# Mutating a nanobody against a Nocardioides single-stranded DNA-binding protein

The target is single-stranded DNA-binding protein from an unclassified Nocardioides, possibly one domain of it.

Target sequence: MSANTVRLVGRLSEAPAERVLPSDAVMCTFALVVDRLDTQLVSRQRVDVLPCVAWSGRVRRQARGWSAGDVIEISGALRKRFFRTKTGATGSRMEVEVATARRLRKVAA

Starting nanobody, numbered sequentially along the chain: QVQLVESGGGLVQAEGSLRLSCLVSGDGFMYDPLGWYRQAPGKQREFVARIEFKDKTEYADSVRGRFTISKDNSKKTLYLQMGSLQPEDTAVYYCRLLDDISYWGQGTQVTVSS

A model of the two together, with the target as the first chain:
């Protein structure tokens, strides 16, 4: 049996972006800025900027209303995404694949 | 439920112009990507043009510069303005809304004679 569960609460660094891939899949991307606890830090880094991706229409429709600075709660899984560089090498990145999301606080305009 | 109804197809001479319309009923028109695809006899259905969230547009290389996708939010209608038409543009053109479940129209025939 395996487990892969992520829950984050953070603020958006900028409004989410959408892209339609060659497969016609609709990809929504955003980054959450999550504060680190000020207790036992391994480094001097105060925040983590965590890339998130959403595929479902339900999450994407919610995300279309989000703005930079909004506080978002998400749940999902950590995923390793592979891609080819222009030189033909294989690259990878870790992303949170979002299953559910909600806005906890909207930044006033 | 989402329904899509294409219109505006027909017979046109080479170098001519034609405008296709797609009336979209139901949710999704404002925000979900909307596009045009086409299928010529004996070929696979291929991408033509798409309008995405915040009105970002994309075109297949074969139609770039000749076709223009647009929409009218008040009429919930997607358009494809086709110019400089060539015989190889002959196909059934389909309107599509991209969501978890993709919705397709029934198609409209475009025939370009030489």
């Amino acid at each position: 049996m395996s487990a892969n569960t992520v829950r984050l609460v953070g603020r958006l660094s900028e409004a989410p972006a959408e892209r339609v891939l060659p497969s016609d899949a609709v990809m929504c991307t955003f980054a959450l800025v999550v504060d680190r606890l000020d207790t036992q830090l391994v480094s001097r880094q105060r925040v983590d900027v965590l890339p998130c991706v959403a595929w479902s229409g339900r999450v994407r429709r919610q995300a279309r209303g989000w703005s930079a600075g909004d506080v978002i709660e998400i749940s999902g899984a950590l995923r390793k995404r592979f891609f080819r560089t222009k030189t033909g090498a294989t690259g990878s990145r870790m992303e949170v694949e979002v299953a559910t999301a909600r806005r906890l606080r909207k930044v006033a305009a | 439920q989402v329904q899509l109804v294409e219109s505006g197809g027909g017979l046109v001479q080479a170098e001519g112009s034609l405008r296709l319309s797609c009336l979209v009923s139901g949710d999704g028109f404002m925000y979900d990507p909307l596009g045009w695809y086409r299928q010529a006899p004996g070929k696979q259905r291929e991408f033509v043009a798409r309008i995405e969230f915040k009105d970002k547009t994309e075109y297949a290389d074969s139609v770039r510069g000749r076709f223009t996708i647009s929409k009218d939010n008040s009429k919930k209608t997607l358009y494809l303005q086709m110019g400089s038409l060539q015989p190889e543009d002959t196909a059934v053109y389909y309107c599509r809304l991209l969501d978890d479940i993709s919705y397709w129209g029934q198609g409209t025939q475009v025939t370009v004679s030489s």

All structures and outcomes here are computed predictions, not experimental measurements.

## Candidate 1: p.Tyr31Gly + p.Lys54Tyr

The binder's Tyr31 (CDR1) and Lys54 (CDR2) have no known partners, because the starting design cannot be placed reliably on the target. Together, the mutations leave the predicted hold looser than that of this first parent. The candidate cannot be placed either, so no contact explains the drop, and both are discarded.

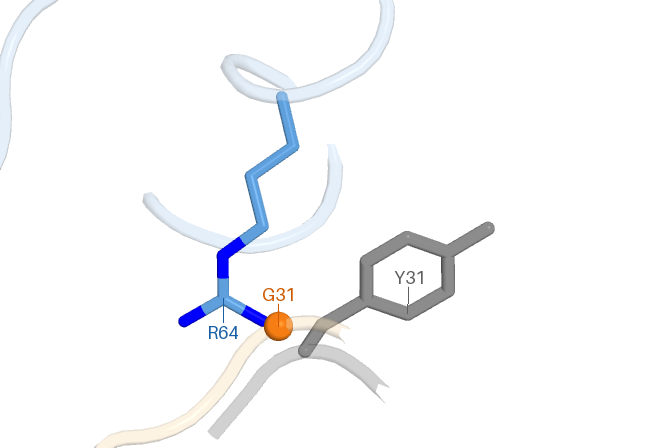
Close-up of p.Tyr31Gly near target Arg64, with the old side chain gray, the new one orange and target residues blue. These views use one predicted model apiece and draw its polar contacts as dashes; some don't hold up in repeat predictions, and the text doesn't count them.

## Candidate 2: p.Asp32Asn + p.Asp99Asn

Two binder aspartates, in CDR1 and CDR3, become neutral amides; their earlier contacts are unknown. Per the model, binding moves upward, and this becomes the parent.

A credible complex now appears. Both asparagines hydrogen-bond to target Arg60, and Asn99 also bonds to the target's Gly57 backbone. Amides can donate as well as accept hydrogen bonds, which may suit this spot, though neither mutation can be credited alone.

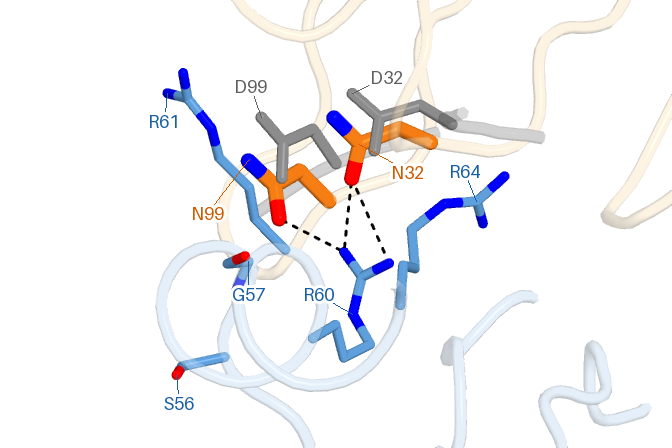
p.Asp32Asn and p.Asp99Asn with target Ser56, Gly57, Arg60, Arg61 and Arg64.

## Candidate 3: p.Tyr31Ser

Binder Tyr31 lies against Arg61 and Arg64 on a target helix. With serine there, the binder likely ranks above the parent, and the mutation is kept.

Ser31 still touches Arg61, and its backbone hydrogen-bonds to Arg64. The binder loses its Asp27 salt bridge to Arg61 and its Asn99 bond to Gly57. Removing the ring may let the loop settle closer to the helix. Glycine is small too, but came with another mutation in a different parent.

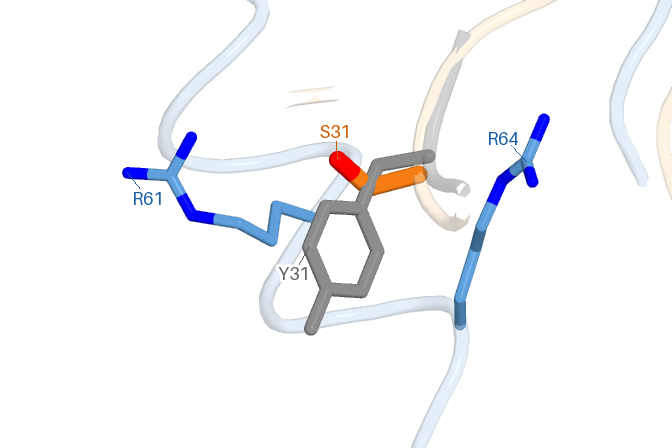
p.Tyr31Ser beside target Arg61 and Arg64.

## Candidate 4: p.Asp100His

In CDR3, Asp100 rests on target Ser56 and hydrogen-bonds to the Gly57 backbone. Histidine leaves the predicted hold far looser, so the parent stays.

The binder no longer docks convincingly. A compact carboxylate is well suited to accepting a bond from a backbone NH where a helix begins, and a larger, mostly neutral ring probably cannot copy that geometry.

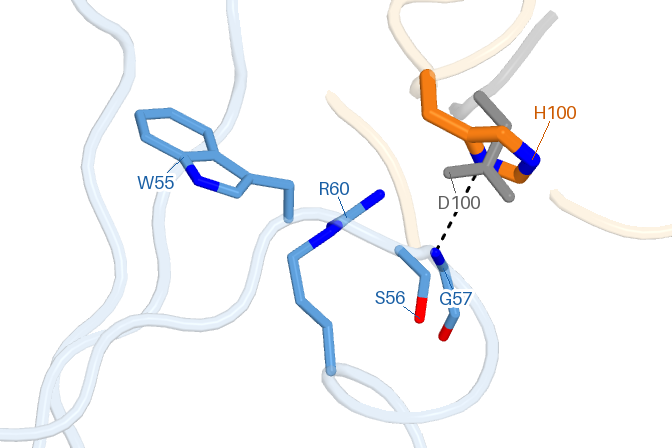
p.Asp100His with target Trp55, Ser56, Gly57 and Arg60.

## Candidate 5: p.Pro33Tyr + p.Asn99Asp

Pro33 in CDR1 sits on the target's strand residues Val20 and Val26, while Asn99 bonds to target Arg60. Modelled binding moves sharply downward, and the pair is dropped.

No dependable arrangement remains. Tyrosine may crowd the valines, or the restored charge beside binder Asp100 may be unfavorable; the two effects cannot be separated.

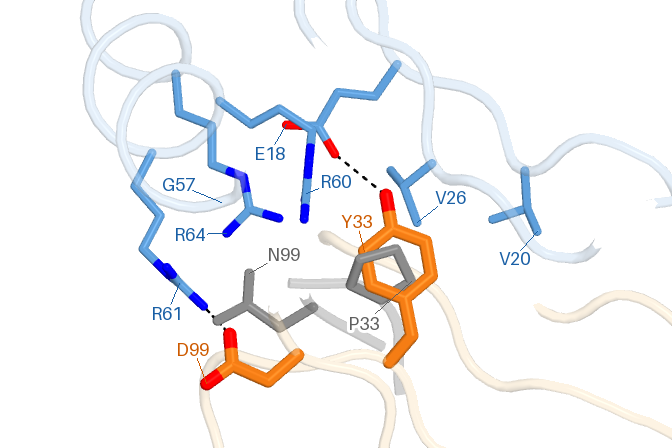
p.Pro33Tyr and p.Asn99Asp with target Glu18, Val20, Val26, Gly57, Arg60, Arg61 and Arg64.

## Candidate 6: p.Asn99Leu

This time the CDR3 asparagine that bonds to target Arg60 changes alone. With leucine, the binder likely ranks far below the parent, and Asn99 stays.

The placement becomes uncertain. Leucine is close to asparagine in size but its side chain cannot hydrogen-bond, which suggests that the polar amide matters here.

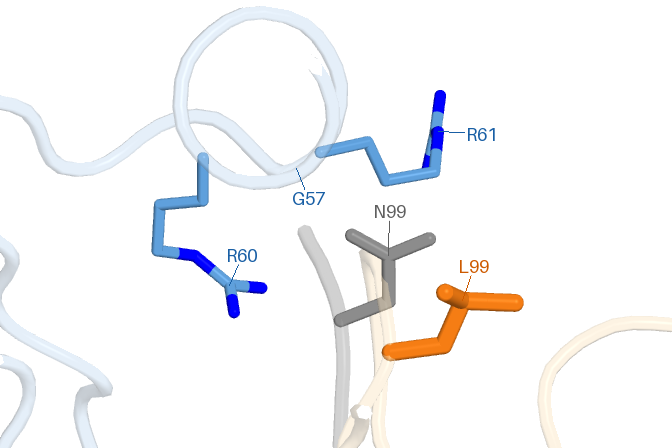
p.Asn99Leu near target Gly57, Arg60 and Arg61.

## Candidate 7: p.Asn32Asp + p.Phe53Trp

Binder Asn32 bonds to target Arg60, and Phe53 in CDR2 lies against target Glu18 and Arg64. The pair leaves the predicted hold much looser and is rejected.

Asp32 forms a salt bridge with Arg61 instead, while Trp53 adds target Ala17 to the old ring's partners. However, the binder's Met30 backbone bond to Arg64 and Asn99 bond to Arg60 disappear. The new contacts apparently come at the cost of a better fit along the helix.

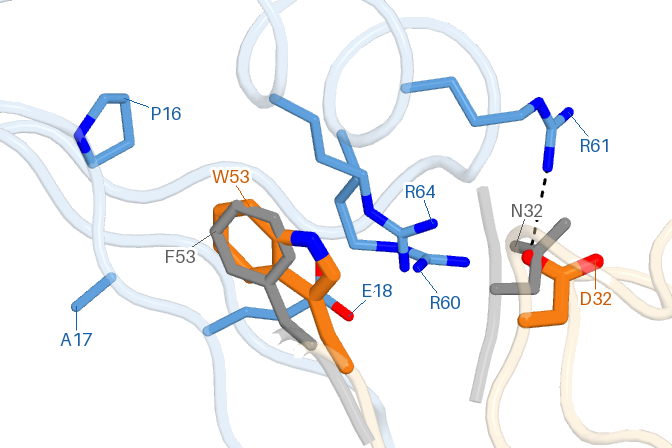
p.Asn32Asp and p.Phe53Trp with target Pro16, Ala17, Glu18, Arg60, Arg61 and Arg64.

## Candidate 8: p.Pro33Ala + p.Glu52Asp

Binder Pro33 covers target Val20 and Val26, and Glu52 in CDR2 also leans on Val20. Per the model, binding falls steeply, so neither mutation is retained.

The complex cannot be modelled with confidence. Both replacements are smaller and may leave Val20 poorly covered, and alanine also gives up proline's backbone rigidity.

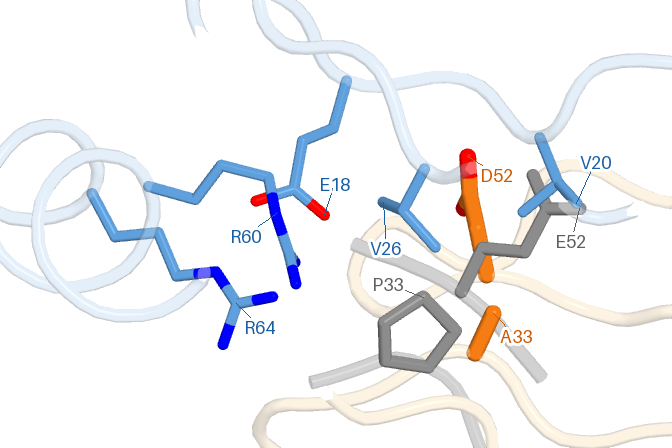
p.Pro33Ala and p.Glu52Asp with target Glu18, Val20, Val26, Arg60 and Arg64.

## Candidate 9: p.Pro33Thr + p.Arg50Lys

Like Pro33, the binder's Arg50 in CDR2 touches target Val20. With threonine and lysine in their places, the binder likely ranks far below the parent, which is retained.

No trustworthy docking emerges. Threonine adds a hydroxyl near a nonpolar patch, while lysine keeps the charge but lacks arginine's flat guanidinium group. Either could be responsible.

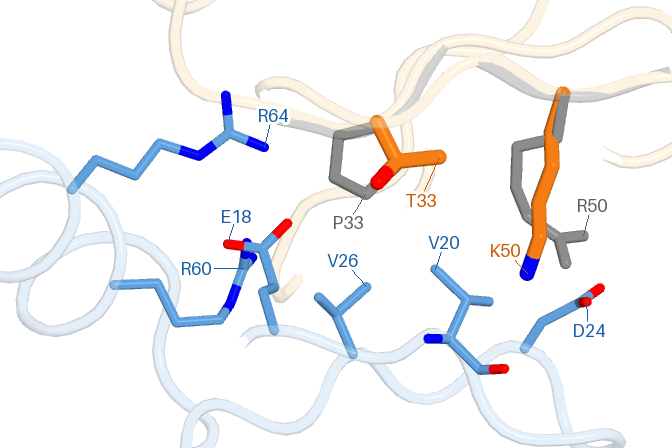
p.Pro33Thr and p.Arg50Lys laid onto the parent's pose, with target Glu18, Val20, Asp24, Val26, Arg60 and Arg64.

## Candidate 10: p.Arg50Pro + p.Phe53Val

Both mutations fall in CDR2, where Arg50 meets target Val20 and Phe53 meets target Glu18 and Arg64. They leave the predicted hold far looser and are set aside.

The binder's position is unresolved. Proline removes a long charged side chain and may distort the backbone, while valine offers much less surface than an aromatic ring.

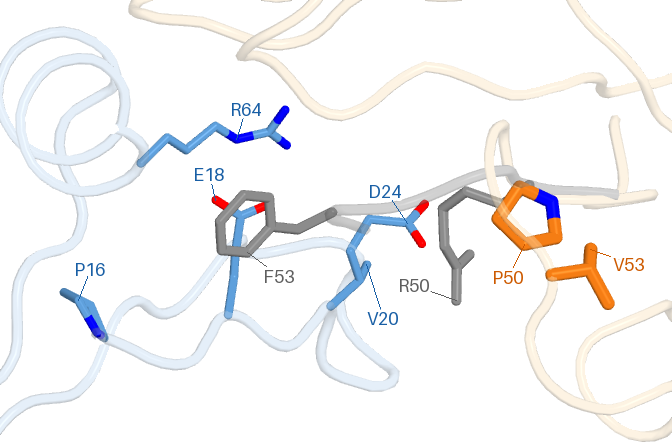
p.Arg50Pro and p.Phe53Val laid onto the parent's pose, with target Pro16, Glu18, Val20, Asp24 and Arg64.

## Candidate 11: p.Ser31Glu + p.Arg50His

Binder Ser31 touches target Arg61 and bonds through its backbone to Arg64; Arg50 lies against target Val20. Computed binding moves far downward, and the parent is unchanged.

There is no reliable complex to inspect. Glutamate might seem a natural partner for the helix arginines, but it may be too long for this spot. Alternatively, the shorter, largely uncharged histidine could account for the whole loss.

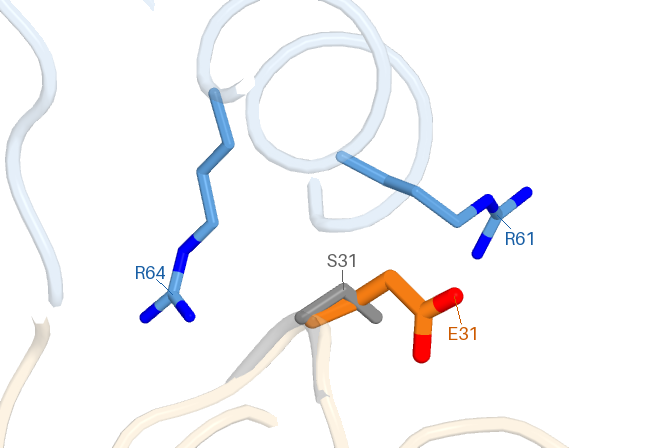
p.Ser31Glu laid onto the parent's pose, beside target Arg61 and Arg64.

## Candidate 12: p.Glu52Ile + p.Arg96Lys

Binder Glu52 leans on target Val20. Arg96 in CDR3 lies against target Asp24 and forms a salt bridge with it. With both mutations, the binder likely ranks above the parent and replaces it.

Lys96 keeps the salt bridge, and Ile52 only grazes Glu18, Val20 and Arg64. The gains appear elsewhere in the binder: Pro33 reaches Glu18, framework Tyr37 meets Asp24, and Arg50 forms its own salt bridge to Asp24. Removing an acid near Glu18 may ease repulsion, and the slimmer lysine may make room around Asp24, but their contributions are not separated.

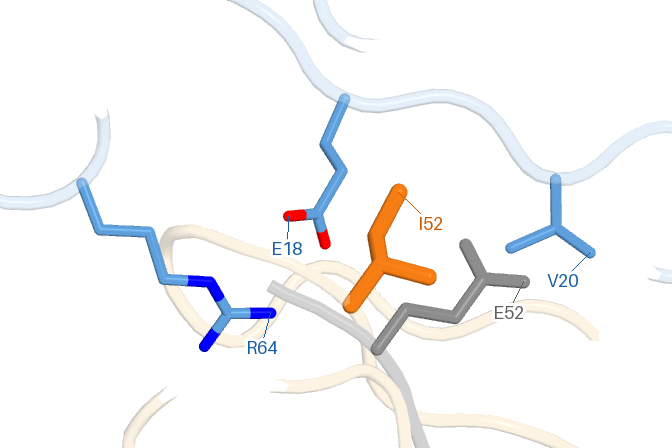
p.Glu52Ile with target Glu18, Val20 and Arg64.

## Candidate 13: p.Asn99Ala + p.Asp100Phe

In CDR3, Asn99 bonds to target Arg60, while Asp100 touches target Ser56 and bonds to the Gly57 backbone. The mutations leave the predicted hold far looser than the new parent's and are discarded.

Ala99 and Phe100 merely brush Arg60, and binder Pro33 loses contact with Glu18. Nonpolar side chains cannot make the lost hydrogen bonds, a likely cause that agrees with the earlier single mutations here.

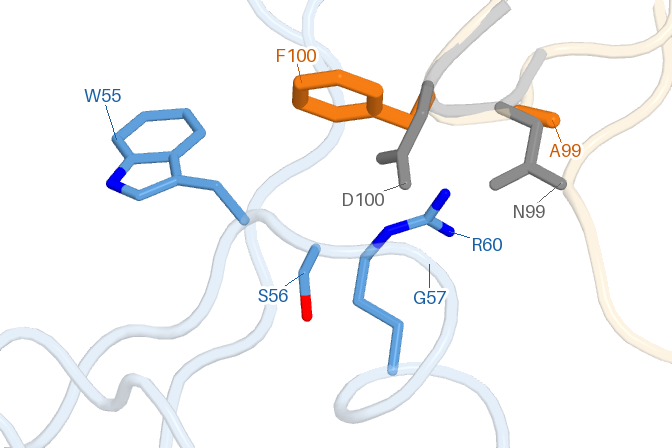
p.Asn99Ala and p.Asp100Phe with target Trp55, Ser56, Gly57 and Arg60.

## Candidate 14: p.Arg50Lys

Binder Arg50 now both rests on target Val20 and pairs with target Asp24. Per the model, binding with lysine drops sharply, so arginine stays.

The docking becomes unreliable, and this time the mutation is isolated. Positive charge alone seems insufficient: arginine's reach and broad guanidinium group probably let it serve both partners. The swap accepted at position 96 does not transfer to position 50.

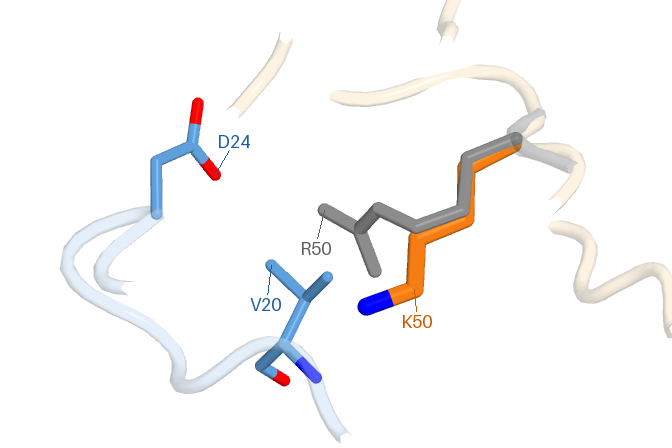
p.Arg50Lys laid onto the parent's pose, with target Val20 and Asp24.

## Candidate 15: p.Leu98Tyr

Leu98 in CDR3 nestles against target Val20, Asp24 and Val26. With tyrosine, the binder likely ranks below the parent, and leucine is retained.

Tyr98 touches the same residues, but other binder contacts vanish: Tyr37 with Asp24, Asn99 with Arg60, and Asp100 against Ser56. The larger ring may push its neighbors out of position.

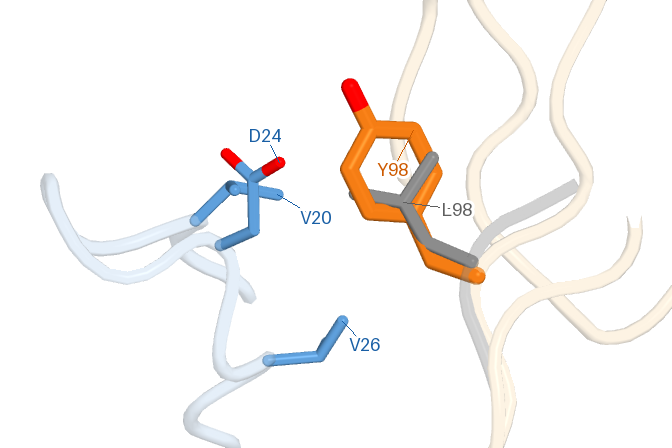
p.Leu98Tyr against target Val20, Asp24 and Val26.

## Candidate 16: p.Phe53Pro + p.Asp100Pro

Binder Phe53 lies against target Pro16, Glu18 and Arg64, and its backbone bonds to Glu18. Asp100 engages target Ser56 and Gly57. The prolines leave the predicted hold much looser, and neither is kept.

No credible placement survives. Proline lacks a backbone NH and restricts loop shape, and these mutations also remove a ring and a carboxylate, so either site could suffer.

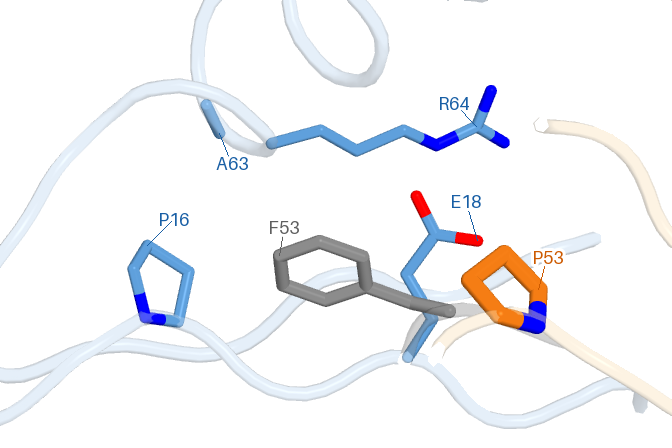
p.Phe53Pro with target Pro16, Glu18, Ala63 and Arg64.

## Candidate 17: p.Met30Tyr + p.Phe53Gln

Met30 in CDR1 bonds through its backbone to target Arg64, and Phe53 spans target Pro16, Glu18 and Arg64. Modelled binding moves downward, so the parent stands.

Tyr30 preserves the backbone bond. Gln53 keeps its backbone bond to Glu18, adds a bond to that residue's backbone and touches Ala17, but loses Pro16 and Arg64. The added hydrogen bond may not repay the lost aromatic contact, although Tyr30 could also contribute.

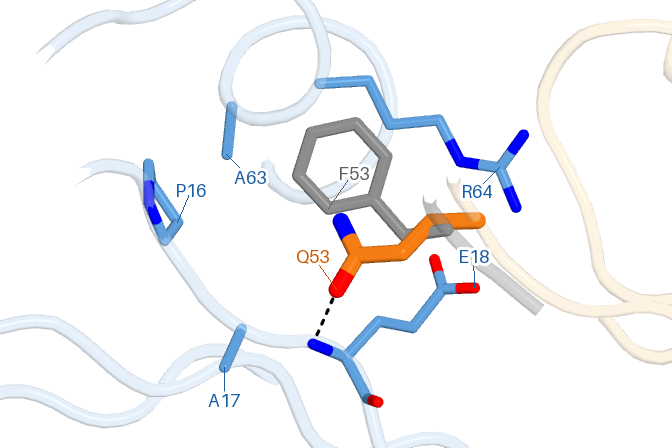
p.Phe53Gln with target Pro16, Ala17, Glu18, Ala63 and Arg64.

## The final design

The best design overall is candidate 12, carrying p.Tyr31Ser + p.Asp32Asn + p.Glu52Ile + p.Arg96Lys + p.Asp99Asn. It is predicted to bind far better than the start, with a confidently modelled interface.

Final sequence: QVQLVESGGGLVQAEGSLRLSCLVSGDGFMSNPLGWYRQAPGKQREFVARIIFKDKTEYADSVRGRFTISKDNSKKTLYLQMGSLQPEDTAVYYCKLLNDISYWGQGTQVTVSS

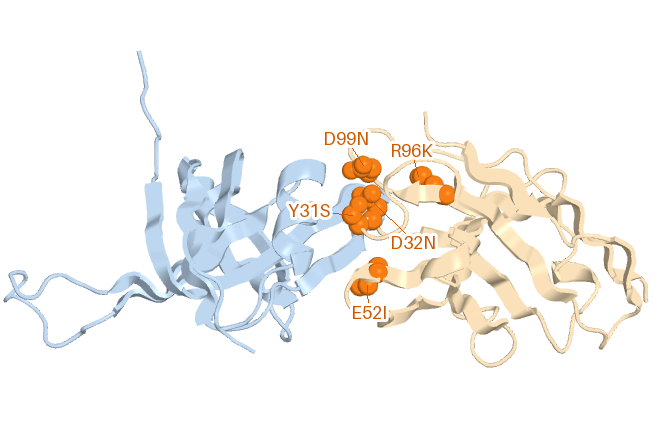
The whole final complex, with the target pale blue, the binder pale orange and side chains that differ from the start as orange spheres.

## What this target wants from a binder

On the target's strands, the predictions favor compact nonpolar side chains over Val20 and Val26, supplied by binder Pro33 and Leu98. Target Asp24 is best met by salt bridges from binder Arg50 and Lys96 and a hydrogen bond from framework Tyr37. Binder Phe53 spans target Pro16, Glu18 and Arg64.

Along the target's helix, the predictions favor small polar residues and backbone hydrogen bonds. Binder Asn99 bonds to Arg60, Asp100 engages Ser56 and Gly57, and the backbones of Met30 and Ser31 hold Arg64. Asn32 and Ile52 each arrived in a favorable pair, but neither is a main contact in the final model.

Single mutations argue against tyrosine at binder positions 31 and 98, lysine at 50, leucine at 99 and histidine at 100. Every candidate that replaces Pro33 or Phe53, or adds an acid facing the helix arginines, is also predicted to bind worse, though always alongside another mutation. Overall, the predictions favor side chains that fit while preserving their neighbors' contacts over added bulk or charge matching alone.